Worked questions on a two-helix binder for the DNA-binding protein YbaB

The target is the DNA-binding protein YbaB from Actinomycetes; the sequence used may be one domain of it.

Target sequence: MGIEPGQVDIGNSALAAVLIEVDEQRDRLRALAEEMREATVEATSKDRLITVVINARGLLTGLSIDPLAMRRYRAGQLADEIALLVRRADDELTERRNRLVGELVQNQGPGYSDLY

Starting binder sequence: MKNLFEEALEEYLLDIAKELKEMGGDKKFIKKELRKASKIFQKADKRLNDKAVEKTIERVIEKVFSQ

Co-folded model of the target and the binder:
């Protein structure tokens, strides 16, 4: 059972139009959140001997150490490099999330660039 | 009338803030995005000035980060 458009409890068409628009924005944000939940970020050392992978929750899910790194690095240097790569990967994930959310929120409705 | 727009704004901002927090956003980032998200409501109801929006944002942040 539907209600005729003239009987909407919201009370005016301006509010109704806003609610339709924001409902679409919520759906898009939820879809983005789901995509980000599965996102991973990889960071690789300059010599390409060490690679780390973190997920959206900040967990280390992959670590690759070329045997050559074991000859080149002392244990402390290896630990420091891994920590640096993890920080770099986390920064990249943060930047990616902030960019994608910012683009999504910026493009609501007619948008700021729509002068049409 | 006024109450409907303000209630709708707060409900929308709560939904947005919860999603952004779940994705790892901090308070500063979330407040910035909530201000952007509020613009469509401000265009539709001029009584929702920046001060009213900021009060709503602060309530939303309090609710989301108190949990």
């Amino acid at each position: 059972m539907g209600i005729e458009p003239g009987q909407v409890d919201i009370g005016n068409s301006a509010l109704a139009a806003v609610l339709i628009e924001v409902d679409e924005q919520r759906d898009r944000l939820r879809a983005l959140a789901e995509e980000m939940r599965e996102a991973t970020v990889e960071a690789t050392s300059k010599d390409r001997l060490i690679t780390v992978v973190i997920n959206a929750r900040g967990l280390l899910t992959g670590l690759s150490i070329d045997p050559l790194a074991m000859r080149r690095y002392r244990a402390g240097q290896l630990a420091d490099e891994i920590a640096l790569l993890v920080r770099r990967a986390d920064d990249e994930l943060t930047e990616r999330r902030n960019r994608l959310v910012g683009e999504l929120v910026q493009n609501q409705g007619p948008g700021y660039s729509d002068l049409y | 009338m006024k109450n409907l727009f303000e209630e709708a704004l707060e409900e929308y901002l709560l939904d947005i803030a919860k999603e952004l927090k779940e994705m790892g956003g901090d308070k500063k980032f979330i407040k910035k995005e909530l201000r952007k998200a509020s613009k469509i409501f401000q265009k539709a109801d001029k009584r929702l000035n920046d001060k009213a929006v900021e009060k709503t944002i602060e309530r939303v942040i309090e609710k989301v980060f108190s949990q």

No binding was measured here: the structures and the outcomes alike are computed by a structure prediction model.

Does the Met23Gln, Ala44Arg variant enhance binding of the binder to the target, compared with the incumbent, here the starting design?

Result: No, it is predicted to reduce binding, by a large margin. In the incumbent, Met23, in helix 1, packs against target Leu29, Leu32, Ala33, Met36 and Arg97, and its backbone hydrogen-bonds to Arg97. Ala44, in helix 2, only grazes target Ala14 and Val18. The variant has no reliable predicted placement, so its contacts cannot be read. Polar glutamine probably suits this greasy pocket poorly, but the two replacements are not separated. The starting design remains the incumbent.

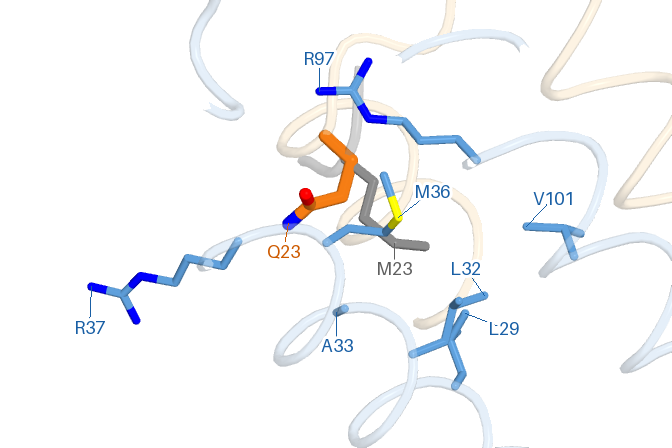
Met23Gln in close-up, with the old side chain gray, the new one orange and target residues, including Leu29, Leu32, Ala33 and Met36, blue. In every panel, a dashed line is a polar contact in that particular model; the text goes by what most predictions agree on, which may be fewer bonds.

What does the combination of Tyr12Trp and Glu19Phe do to binding?

Result: It is predicted to weaken binding greatly. Both positions are in helix 1. In the incumbent, Tyr12 packs on target Val22 and Gln25, while Glu19 lies against target Leu29 and Arg30. With both side chains exchanged for large aromatic ones, the model cannot place the binder with confidence. Excess bulk is a possible cause, though either replacement could be responsible. The incumbent is unchanged.

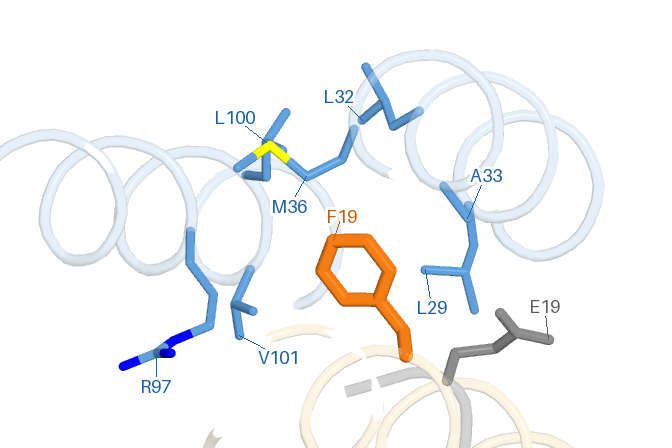
Glu19Phe in close-up, with target residues including Leu29, Leu32, Ala33 and Val101.

Describe how the Phe5Glu, Glu33Asp variant binds the target compared with the incumbent.

Result: It is predicted to bind far more weakly than the incumbent. Phe5, in helix 1, packs on target Ala14 and Leu15; Glu33, in helix 2, packs on target Val101. The variant yields no dependable pose. Putting a charge where Phe5 meets two nonpolar residues is a likely problem, but Glu33Asp also shortens a contacting side chain, and the pair leaves the blame shared. The incumbent stands.

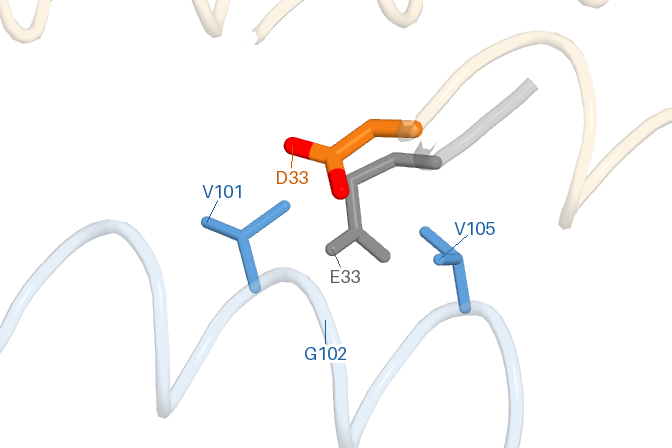
Glu33Asp in close-up, with target Val101, Gly102 and Val105.

Would you please tell me where the Ile16Trp, Ala37Asp variant stands relative to the incumbent in terms of binding the target?

Result: Far behind the incumbent, by prediction. Ile16, in helix 1, packs on target Leu29. Ala37, in helix 2, comes only marginally close to target Val105 and Gln108. Once both change, the predicted complex loses its definition. Tryptophan may be too large beside Leu29, and aspartate adds a charge near Val105; the result does not say which matters more. Neither replacement is kept.

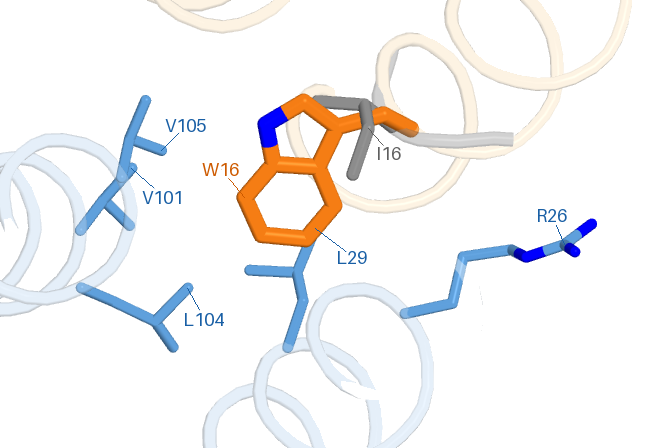
Ile16Trp laid onto the earlier design's pose, with target residues including Arg26, Leu29 and Val101.

Does the Ile16Val, Gly25Met variant enhance binding of the binder to the target?

Result: No, binding is predicted to be essentially unaltered. Val16 keeps the helix 1 packing on target Leu29. In the loop between the helices, Gly25 merely brushes target Arg97, whereas Met25 packs on Arg97, Asn98 and Val101. Binder Met23 gains Val101 but loses Leu32. The added loop contacts bring no predicted gain, perhaps because of that exchange at Met23. The incumbent keeps Ile16 and Gly25.

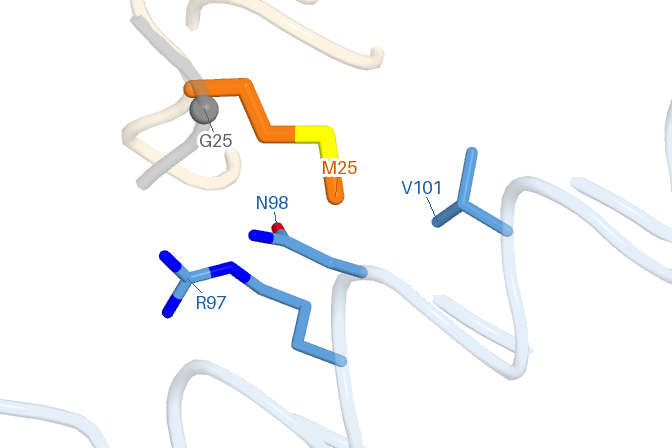
Gly25Met in close-up, with target Arg97, Asn98 and Val101.

What does the combination of Met23Asp and Phe29Tyr do to binding?

Result: It is predicted to weaken binding greatly. Met23 fills the nonpolar pocket around target Leu29, Leu32, Ala33 and Met36; Phe29, in helix 2, packs on target Asn98 and Val101. Neither set of contacts can be traced in the variant, whose pose is uncertain. A negative charge at position 23 is a poor match for nonpolar neighbors and a plausible cause, but the part played by Phe29Tyr is unknown. The incumbent is retained.

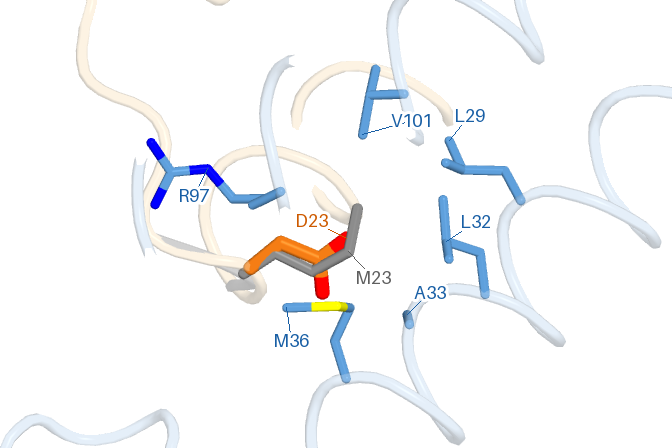
Met23Asp laid onto the earlier design's pose, with target residues including Leu29, Leu32, Ala33 and Met36.

Describe how the Glu22Gly, Met23Ser variant binds the target compared with the incumbent.

Result: It is predicted to bind far more weakly than the incumbent. These neighbors sit near the end of helix 1. Glu22 forms a salt bridge with target Arg37, and Met23 supplies the broad nonpolar packing already described. Glycine removes the charged side chain and serine most of the greasy one, and no credible pose remains. Losing the methionine's bulk is a reasonable suspect, not an isolated cause. Both original residues stay.

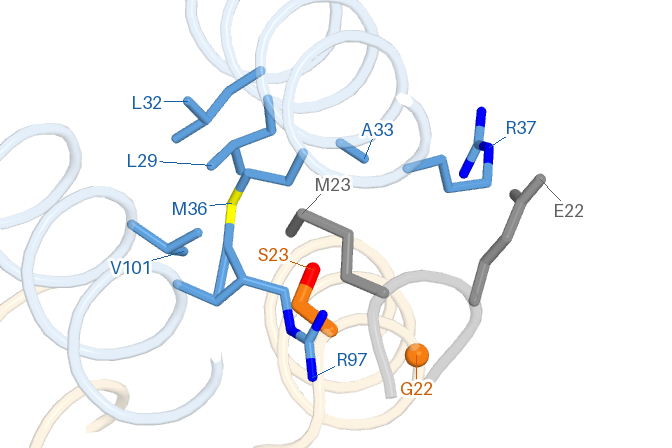
Met23Ser and Glu22Gly in close-up, with target residues including Leu29, Met36, Arg37 and Arg97.

Would you please tell me where the Met23Ser, Ile40Val variant stands relative to the incumbent in terms of binding the target?

Result: Far behind the incumbent, by prediction. Serine again takes the place of Met23, this time alongside a change in helix 2, where Ile40 packs on target Val18 and Glu21. The model again fails to settle on an interface. Serine is small and polar, so it probably cannot replace methionine's packing; the share owed to Ile40Val is not yet clear. The incumbent does not change.

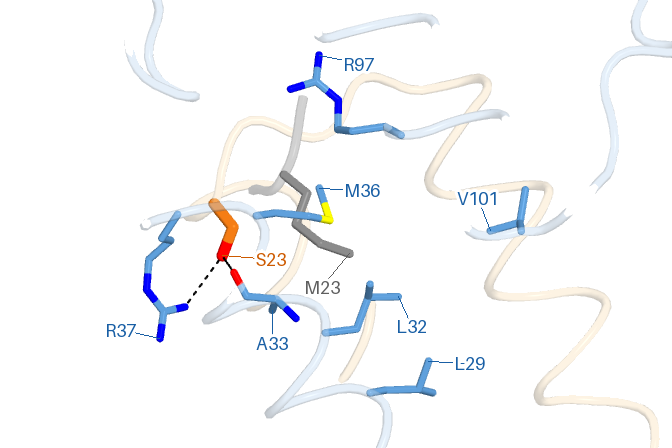
Met23Ser in close-up, with target residues including Leu29, Leu32, Ala33 and Met36.

Does the Ile40Val variant enhance binding of the binder to the target?

Result: No, binding is predicted to stay about the same. Val40 still packs on target Val18 but gives up the contact with target Glu21. Valine is slightly smaller yet equally nonpolar, which probably explains why little changes. Since this replacement is harmless alone, Met23Ser becomes the likelier source of the previous variant's loss. Ile40 is kept.

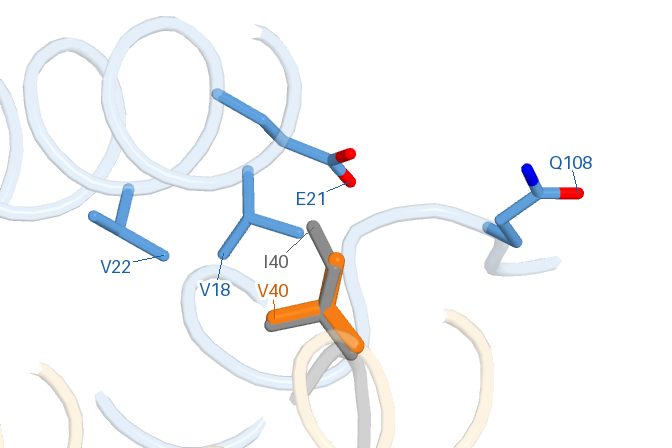
Ile40Val in close-up, with target Val18, Glu21, Val22 and Gln108.

What does Phe29Val do to binding?

Result: It is predicted to weaken binding greatly. In the incumbent, Phe29 packs on target Asn98 and Val101 from helix 2. With valine there, no confident arrangement of the two proteins emerges. As the only replacement, it carries the whole effect. Valine is nonpolar too, so the likely shortfall is size: it lacks the broad aromatic ring. Phe29 stays in the incumbent.

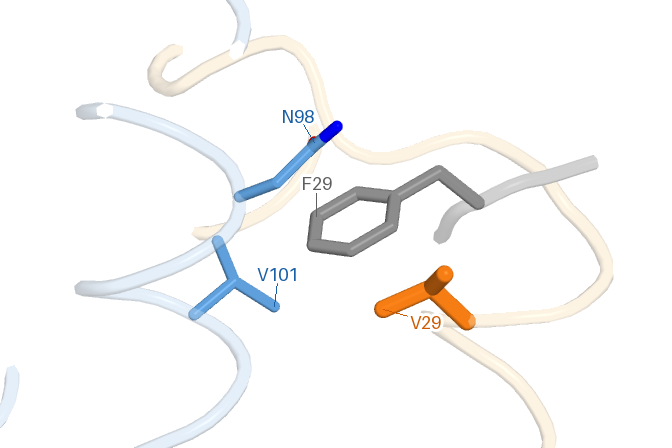
Phe29Val in close-up, with target Asn98 and Val101.

Describe how the Ile40Met, Phe41Leu variant binds the target compared with the incumbent.

Result: It is predicted to bind far more weakly than the incumbent. In helix 2, Ile40 packs on target Val18 and Glu21, and Phe41 on target Val18 and Val22. Both new side chains are nonpolar, yet the predicted pose is lost. A change of shape, including the loss of an aromatic ring at 41, may be to blame, but the two effects cannot be divided. The incumbent keeps both residues.

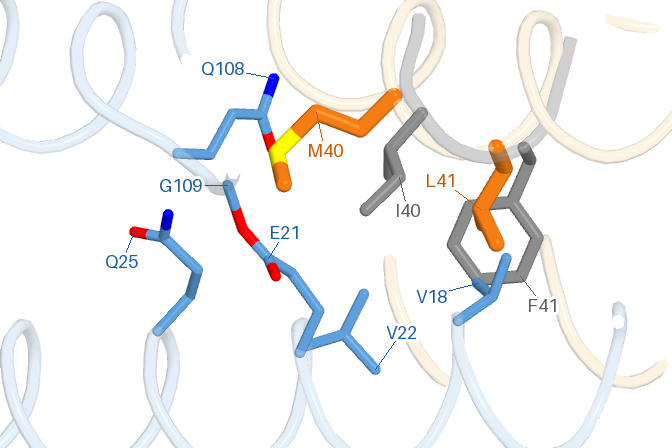
Ile40Met and Phe41Leu laid onto the earlier design's pose, with target residues including Val18, Glu21 and Val22.

Would you please tell me where the Tyr12His variant stands relative to the incumbent in terms of binding the target?

Result: About level with the incumbent, by prediction. His12 still packs on target Val22 from helix 1, and a hydrogen bond to target Gln25 takes the place of tyrosine's packing there. Histidine is smaller but also aromatic and polar, so it can plausibly serve both neighbors. Tyr12 remains in the incumbent.

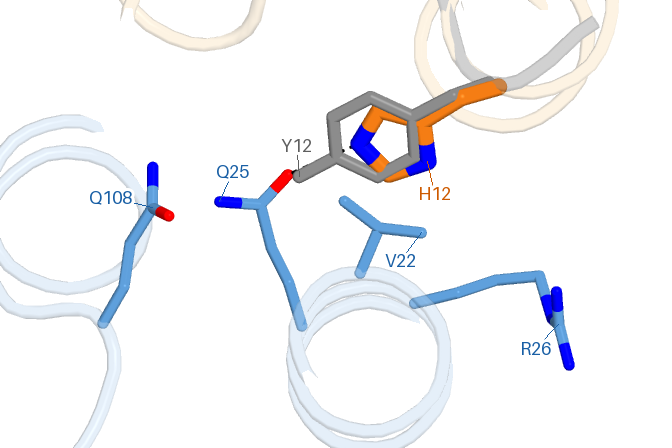
Tyr12His in close-up, with target Val22, Gln25, Arg26 and Gln108.

Does the Lys36Ser, Ala44Trp variant enhance binding of the binder to the target?

Result: No, it is predicted to reduce binding, plainly though not drastically. In helix 2, the Lys36 side chain hydrogen-bonds to the backbone of target Gly102 and packs on Val105 and Gln106; its backbone also hydrogen-bonds to Gln108. Ser36 only skims Val105 and Gln106. Trp44 gains packing on target Ala14 and Val18, while Ile40 loses Val18. The short serine probably gives up more than tryptophan returns, but the replacements are not tested apart. Neither is adopted.

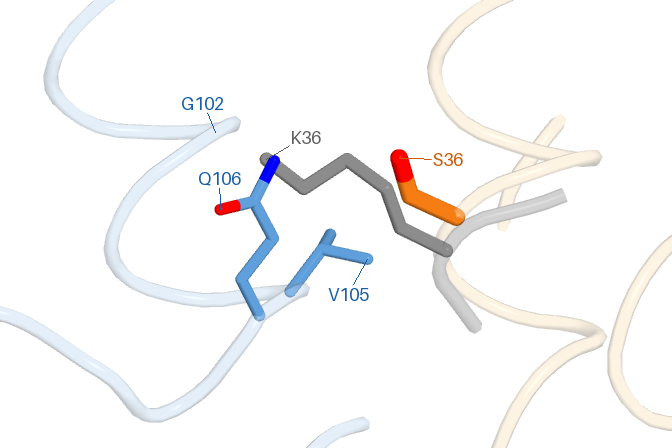
Lys36Ser in close-up, with target Gly102, Val105 and Gln106.

What does Glu33Ala do to binding?

Result: It is predicted to weaken binding greatly. Glu33 packs on target Val101 from helix 2; the shorter Ala33 hardly reaches it. Met23 also loses its contact with target Leu32. A pose is still predicted, and these modest losses do not fully explain so large a drop. Glu33 is retained.

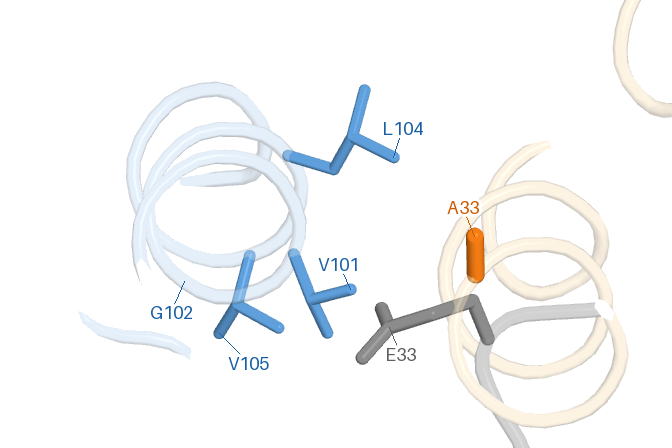
Glu33Ala in close-up, with target Val101, Gly102, Leu104 and Val105.

Describe how the Gly25Ala variant binds the target compared with the incumbent.

Result: It is predicted to bind more tightly than the incumbent. Ala25, in the loop, touches target Arg97 as lightly as glycine did. Elsewhere, Glu19 gains packing on target Ala33 and Met23 loses Leu32. These small exchanges do not explain the gain. Gly25Ala is carried forward, and the incumbent now has Ala25.

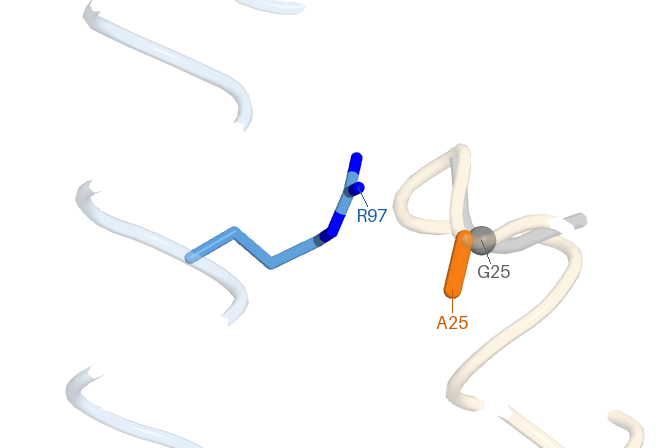
Gly25Ala in close-up, with target Arg97.

Would you please tell me where the Leu20Pro variant stands relative to the incumbent in terms of binding the target?

Result: Far behind the incumbent, by prediction. Leu20 packs on target Val101 from within helix 1. With Pro20 the model finds no convincing pose. Proline tends to disrupt a helix, so the damage probably extends beyond one lost contact. The incumbent, with Ala25, keeps Leu20.

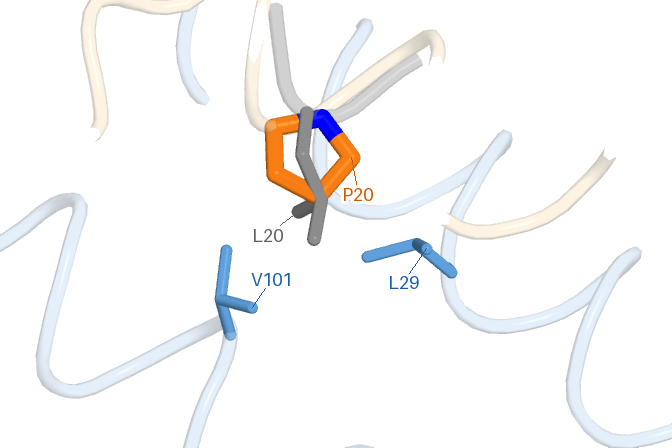
Leu20Pro in close-up, with target Leu29 and Val101.

Does the Ile16Val, Glu19Ile variant enhance binding of the binder to the target?

Result: Yes, it is predicted to enhance binding. Val16 preserves the packing on target Leu29. In the incumbent, Glu19 packs on target Leu29 and Ala33 and forms a salt bridge with Arg37; Ile19 packs on Leu29 and Arg30 instead. Leu20 gains Leu29, and Met23 gains Leu32 and Val101. Extra nonpolar packing may outweigh the lost salt bridge, though the pair shares the credit. Both replacements join Ala25 in the incumbent.

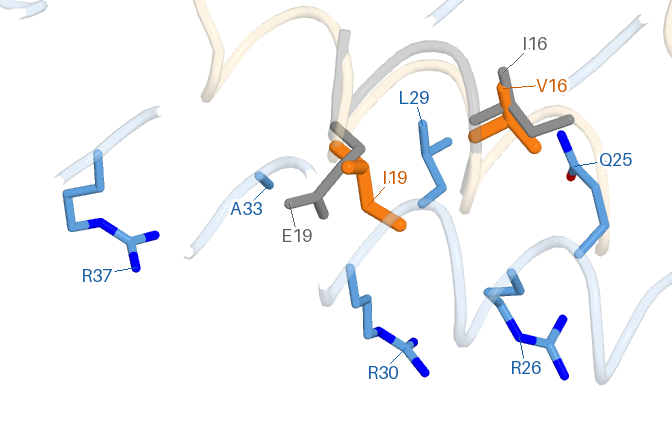
Glu19Ile and Ile16Val in close-up, with target residues including Leu29, Arg30, Ala33 and Arg37.

What does the combination of Phe5Trp and Tyr12His do to binding?

Result: Nothing notable; binding is predicted to hold about steady. Trp5 keeps target Ala14 and Leu15 and adds Val18. His12 packs on target Val22 and Arg26 and hydrogen-bonds to Gln25 and Arg26. Meanwhile, Glu22 loses its salt bridge with target Arg37. Gains and loss may offset each other. The incumbent keeps Phe5 and Tyr12.

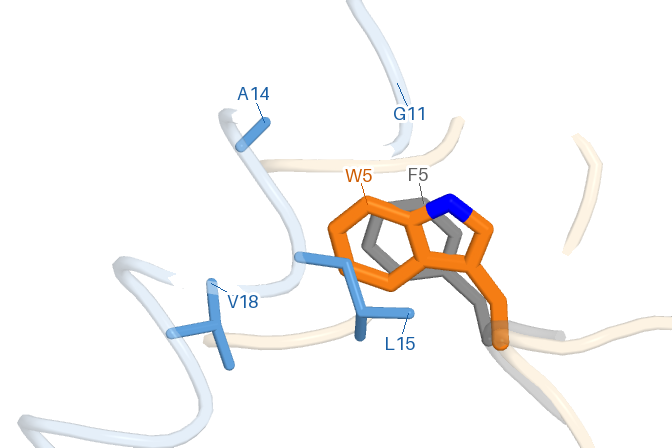
Phe5Trp in close-up, with target Gly11, Ala14, Leu15 and Val18.

Describe how the Glu11Ala variant binds the target compared with the incumbent.

Result: It is predicted to bind about as the incumbent does. Position 11, in helix 1, has no steady target contact before or after, which probably explains the small effect. The salt bridge between Glu22 and target Arg37 disappears, without a notable predicted cost. Glu11 is kept.

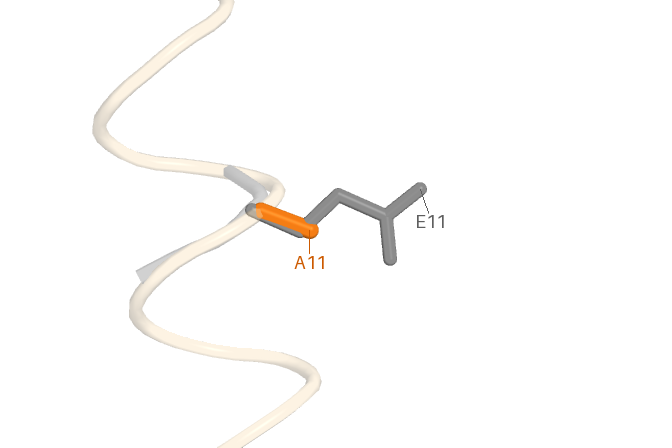
Glu11Ala in close-up, with no target residue near enough to be drawn.

The best design overall is therefore the starting binder with Ile16Val, Glu19Ile and Gly25Ala, and it is predicted to bind far better than the start.

Final binder sequence: MKNLFEEALEEYLLDVAKILKEMGADKKFIKKELRKASKIFQKADKRLNDKAVEKTIERVIEKVFSQ

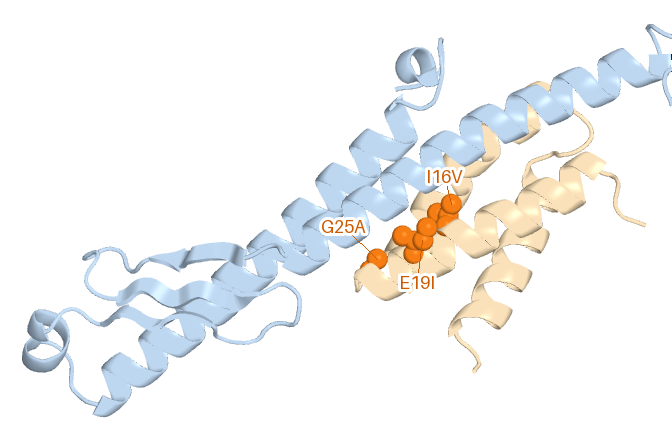
The whole final complex, with the target pale blue, the binder pale orange and the side chains that differ from the start shown as orange spheres.

What does this target want from a binder? The predictions favor a nonpolar surface on two helices. Position 23 is best left as methionine, facing target Leu32, Ala33, Met36 and Val101: every variant with glutamine, aspartate or serine there fares far worse, though always with a second replacement. Position 29 needs more than valine's bulk against Asn98 and Val101, and phenylalanine supplies it. Leu20 should not become proline.

Position 16 accepts valine beside target Leu29, and position 19 accepts isoleucine, at least when the two come together. Position 40 tolerates valine beside Val18. Position 5 appears to suit a large aromatic residue near Ala14 and Leu15, and position 12 accepts tyrosine or histidine near Val22 and Gln25. In the loop, alanine at 25 is favored over glycine, for reasons the contacts leave open.

Polar groups still have a place. Glu33 should not be cut back to alanine, and Lys36 is worth keeping for its reach to Gly102, although its loss was seen only alongside Ala44Trp. The Glu22 salt bridge with target Arg37 looks less essential, since it vanishes in two variants that hold level. Above all, the predictions advise against placing polar or charged side chains in the nonpolar pocket, and against assuming that added bulk or added contacts will help.